User: The target is a DUF1858 domain-containing protein from Eubacteriales: MDLKRNQITVGELLDHPGARAVFQRRFPMLMKHPMLGAARTITLEQILSVAQAYVPQKKIDETLSELRRA
The starting nanobody is: EVQLVESGGGLVQPGGSLRLSCAASGFTIKNSNSIGWVRRAPGKGEELVARLYPQDGGTSYADSVKGRFTISADISKNTAYLQMNSLRVEDTAVYYCAKSADYDYDYDDDFLYWGQGTLVTVSS
Where do they meet?

Expert: The binder's CDR3 loop lies along the target helix spanning Gln57 to Arg69 and reaches target Asn6, while its framework meets target Arg5 and Gln52. Numbering is sequential along each chain. All structures and binding outcomes here are computed, not measured.

User: I'm planning A101S/D102E/D108E/Y113L. Binder Ala101 and Asp102 graze target Asp61, Asp108 engages target Ser65 and Arg69, and Tyr113 contacts target Gln57, Asp61 and Leu64. What happens?

Expert: Predicted binding falls sharply, with no reliable pose. Leucine cannot make Tyr113's side-chain hydrogen bonds, which may contribute.

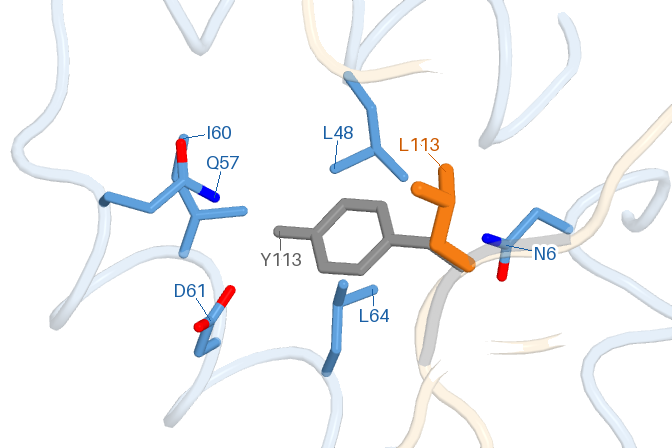
Y113L on the earlier pose near target Gln57, Asp61 and Leu64, with the old side chain gray, the new orange and target residues blue. Only one of the repeated predictions is pictured each time, with dashes for its possible hydrogen bonds; the text counts only contacts that most of the models share.

User: Is S32A/G58S/Y105S harmful or helpful? Only Tyr105 has steady contacts, against target Lys58 and Asp61.

Expert: Helpful, as modelled, so this mutant becomes the template for further swaps. None of the new residues holds a contact, leaving the gain unexplained, but the ring at 105 seems dispensable.

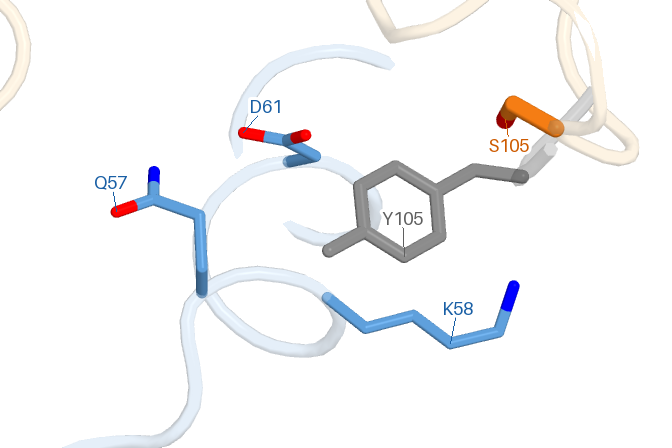
Y105S near target Gln57, Lys58 and Asp61.

User: Summarise the consequence of Y107H/D110Y/F111T. Binder Tyr107 now contacts target Arg26, Glu62 and Ser65, Asp110 salt-bridges target Arg68 and Arg69, and Phe111 brushes that Arg68.

Expert: Greatly reduced predicted binding, without a convincing complex. Removing the negative charge that pairs with both arginines is a plausible cause.

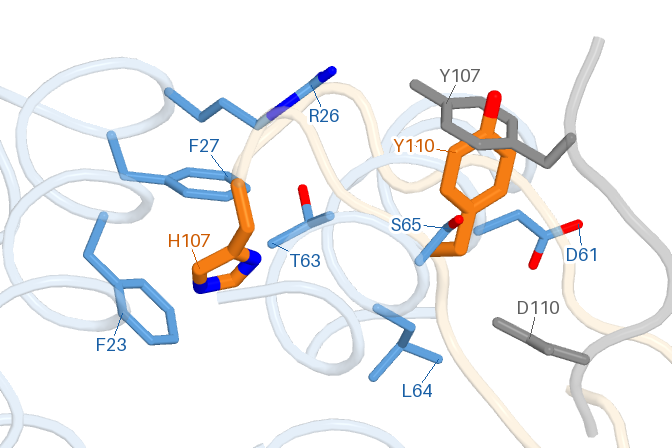
D110Y and Y107H on the earlier pose, near target Arg26 and Ser65.

User: Would Y107H/F111R/L112S/Y113R disrupt binding? Besides those three aromatics, it replaces Leu112, which rests against target Asp61, Leu64 and Ser65.

Expert: Yes, severely, in the prediction. No dependable pose emerges, perhaps because polar replacements strip the hydrophobic cover from target Leu64.

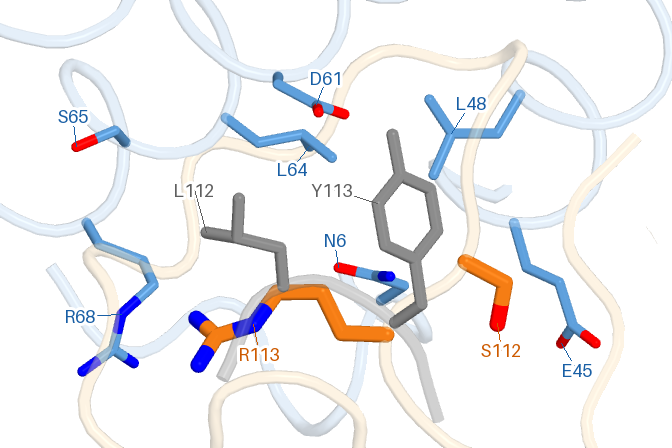
Y113R and L112S on the earlier pose, near target Asp61 and Leu64.

User: What happens with Y107F/D110E/F111A? Binder Tyr107 hydrogen-bonds to target Arg26, and the other two meet target Arg68.

Expert: Computed binding drops steeply, and the placement becomes uncertain. The charge is preserved, so glutamate's extra length, the missing hydroxyl or the lost ring at 111 could be responsible.

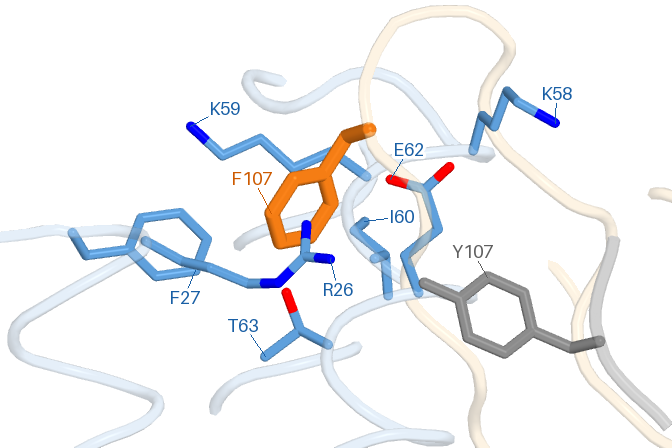
Y107F on the earlier pose, near target Arg26 and Glu62.

User: Does D102Y/D108E/D110E/L112I help or harm? Binder Asp102 has no steady partner, Asp108 and Asp110 pair with target Arg69, and Leu112 covers target Leu64.

Expert: It is predicted to harm greatly, leaving no trustworthy pose. Three swaps are conservative, suggesting that length and branching matter, though the new tyrosine may also interfere.

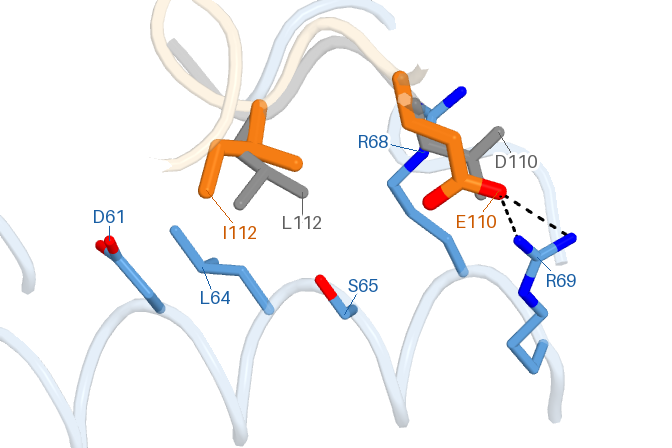
L112I and D110E near target Leu64, Arg68 and Arg69.

User: Sum up N33R/Y53W/D102N/S105L. None of these positions consistently touches the target.

Expert: Reduced binding is expected. Binder Leu105 meets target Lys58 and Asn102 skims target Asp61, but these contacts don't explain the decline.

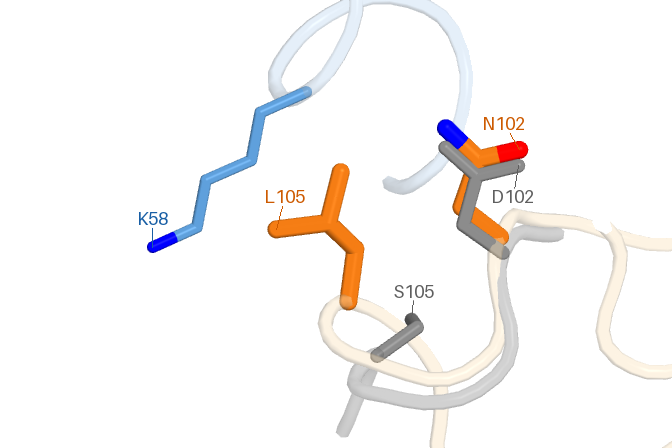
S105L and D102N with target Lys58.

User: Would D110N/F111I disrupt binding? Both original residues touch target Arg68, Phe111 only lightly.

Expert: Yes, modelled binding is far weaker, with no settled pose. Asparagine keeps aspartate's size but not its charge, which points to the salt bridges, although F111I may share the blame.

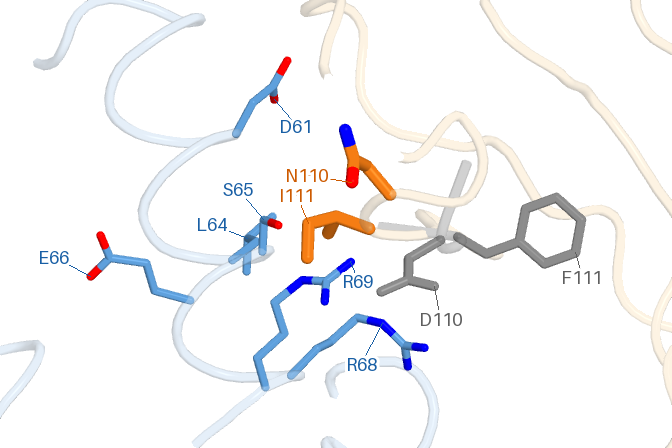
D110N and F111I on the earlier pose, near target Arg68 and Arg69.

User: I'm considering T28L/N33A/Q55K, at CDR1 and CDR2 positions without steady target contacts. What happens?

Expert: Predicted binding decreases greatly. The new residues also lack partners, but the pose shifts and binder Tyr107 stops resting on target Glu62 and Ser65. That loss may matter, though the contacts don't explain the shift.

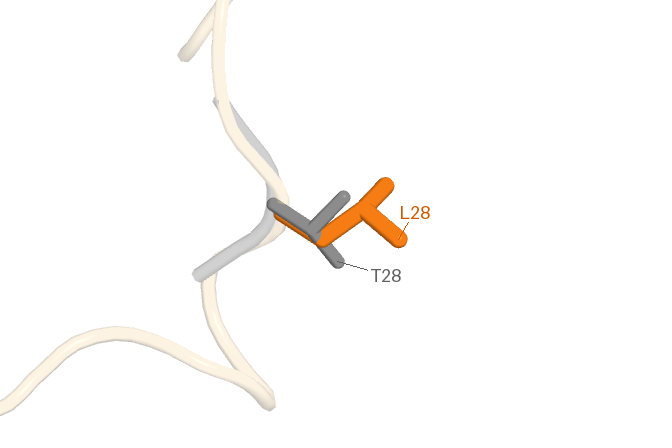
T28L with the old binder laid onto the new pose and no target residue close enough to draw.

User: Is F111R/Y113M harmful or helpful? Binder Phe111 grazes target Arg68, and Tyr113 hydrogen-bonds to target Gln57 and Asp61.

Expert: Very harmful by prediction, with no credible placement. Methionine lacks tyrosine's hydroxyl, and the added arginine may repel target Arg68.

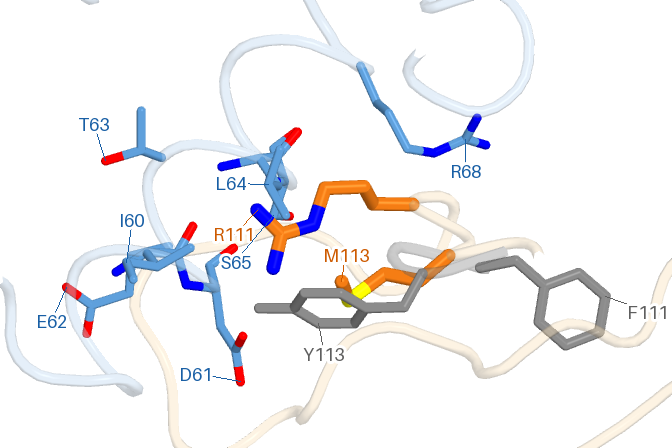
Y113M and F111R on the earlier pose, near target Asp61, Leu64 and Arg68.

User: Summarise Y107K/L112H. Binder Tyr107 leans on target Glu62 and Ser65, and Leu112 on target Asp61, Leu64 and Ser65.

Expert: Much weaker computed binding, and an unresolved pose. Histidine may fit leucine's nonpolar niche poorly, while lysine could bring positive charge near target Arg26.

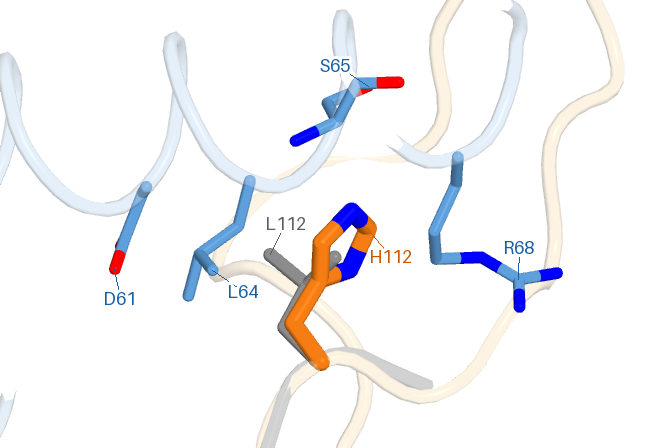
L112H on the earlier pose, near target Asp61, Leu64 and Ser65.

User: Would D108W/D110E disrupt binding? Both aspartates salt-bridge target Arg69.

Expert: Yes, heavy disruption is predicted, without a reliable complex. One acid gives way to a bulky ring and the other lengthens, probably spoiling the charge pairing.

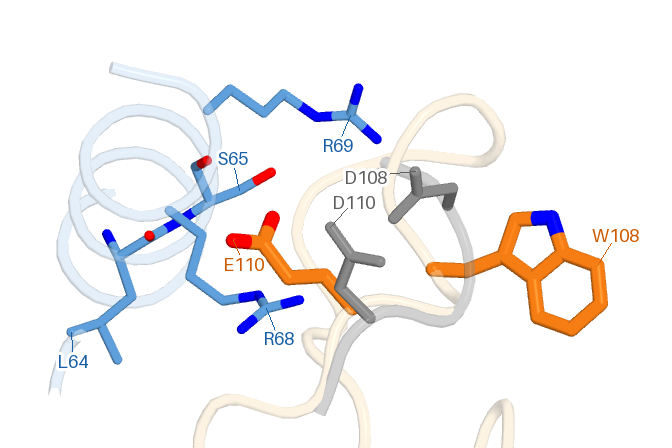
D110E and D108W on the earlier pose, near target Arg68 and Arg69.

User: What happens if I introduce Y53R/Q55K/D102N/D106Y? None of the four has a steady target contact.

Expert: Predicted binding increases, and this mutant becomes the template. Binder Tyr106 lies against target Glu62 and Ser65, replacing Tyr107 there, and hydrogen-bonds to target Arg69. Binder Asn102 grazes target Asp61, while Arg53 and Lys55 find no partner. Elsewhere, binder Ala101 takes over Tyr113's packing against target Asp61, and Asp108 regains a hydrogen bond to target Ser65. The new ring's broad face plausibly helps, but no mutant isolates it.

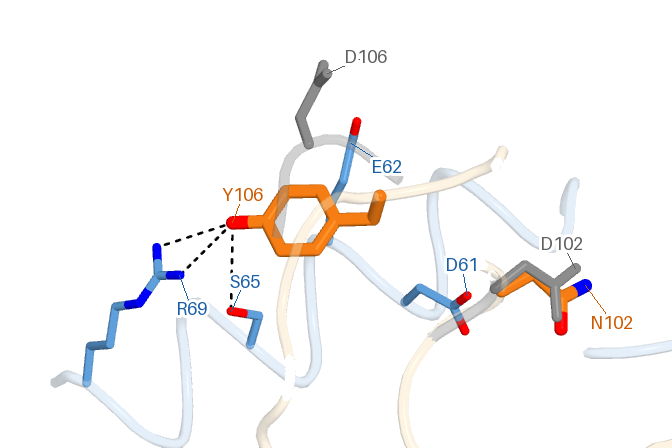
D106Y and D102N near target Asp61, Glu62, Ser65 and Arg69, with the old binder laid onto the new pose.

User: Is A101I/Y106N/Y113I harmful or helpful? These residues rest on target Asp61, Glu62 and Leu64 respectively.

Expert: Strongly harmful in the model, with no convincing pose. Losing both tyrosines likely costs packing and hydrogen bonds, and isoleucine may crowd position 101.

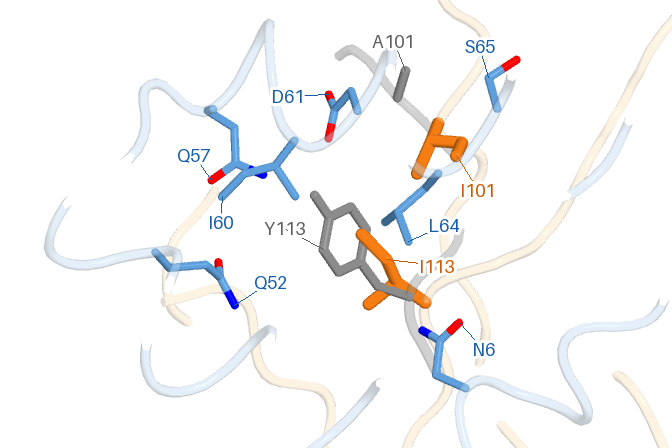
Y113I and A101I on the earlier pose, near target Gln57, Asp61 and Leu64.

User: Summarise N102G/Y106W/D110N/Y113R. Binder Asn102 and Tyr113 touch target Asp61, Tyr106 meets target Glu62, and Asp110 pairs with target Arg68.

Expert: Far lower expected binding, and no dependable placement. Giving up both Asp110's charge and Tyr113's ring is a likely reason, so tryptophan's own effect is unclear.

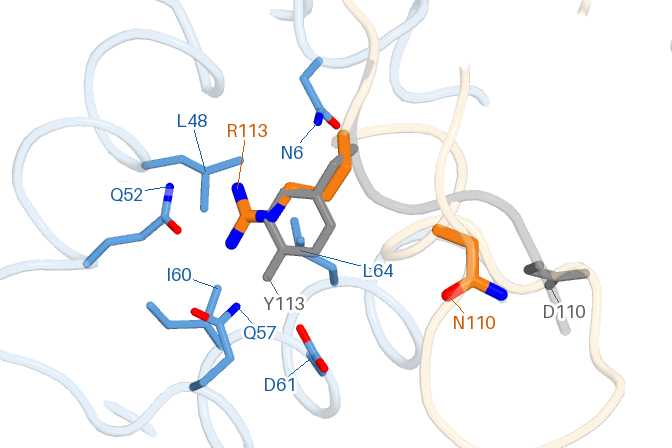
Y113R and D110N on the earlier pose, near target Gln57, Asp61 and Leu64.

User: Would S105L/Y107D disrupt binding? Binder Ser105 now touches target Lys58 and hydrogen-bonds to target Asp61, while Tyr107 has no steady partner.

Expert: No, it enhances predicted binding and is kept. Binder Leu105 settles against target Gln57, and Asp107 holds no contact. Binder Tyr106 and Tyr113 gain packing against target Asp61, as does Leu112 against target Ser65, though Tyr106 loses its bond to target Arg69 and Val2 its packing against target Gln52. A snugger loop may explain the gain. S105L also appears in an earlier losing mutant, so its value may depend on context.

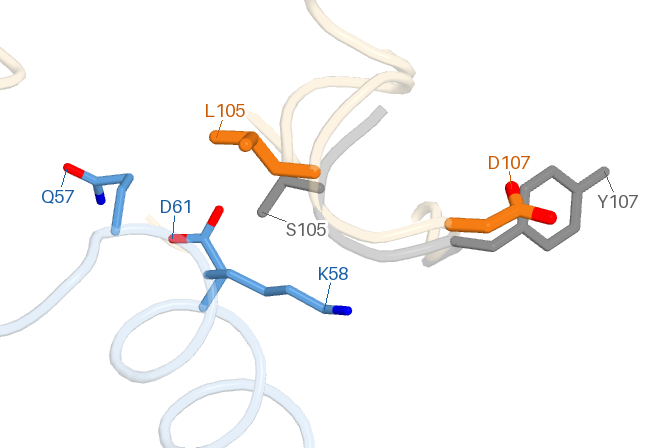
S105L and Y107D near target Gln57, Lys58 and Asp61.

User: Which design is best overall?

Expert: The one combining S32A/Y53R/Q55K/G58S/D102N/Y105L/D106Y/Y107D, predicted to bind far better than the start through a confidently modelled interface: EVQLVESGGGLVQPGGSLRLSCAASGFTIKNANSIGWVRRAPGKGEELVARLRPKDGSTSYADSVKGRFTISADISKNTAYLQMNSLRVEDTAVYYCAKSANYDLYDDDDFLYWGQGTLVTVSS

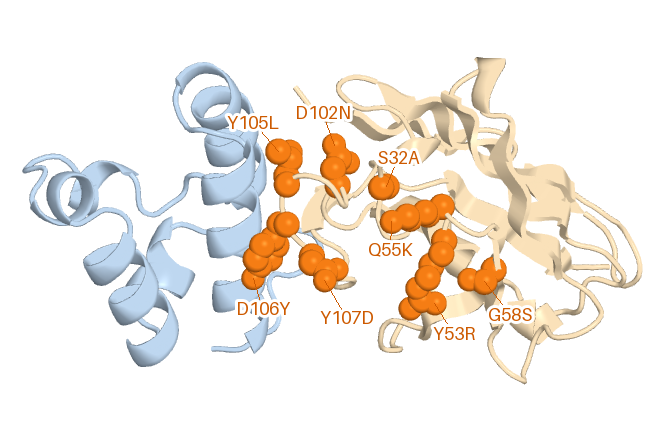
The final complex, with the target pale blue, the binder pale orange and side chains that differ from the start as orange spheres.

User: What does this target want from a binder?

Expert: The predictions favor short acids at binder positions 108 and 110, facing the target's Arg68 and Arg69 patch. They favor leucine at 112, covering target Leu64 with its backbone bonded to target Asn6, and tyrosine at 113, which combines packing with hydrogen bonds to target Gln57 and Asp61. Binder Ala101, Leu105 and Tyr106 extend the packing along that helix. Framework Glu46, Tyr96 and Trp114 surround target Arg5, though no swap tests them.

The predictions disfavor neutralising or lengthening those two acids, or replacing Leu112 or Tyr113, and even swaps outside the interface can shift the pose. Every mutant combines several swaps, so each single-position preference remains an inference.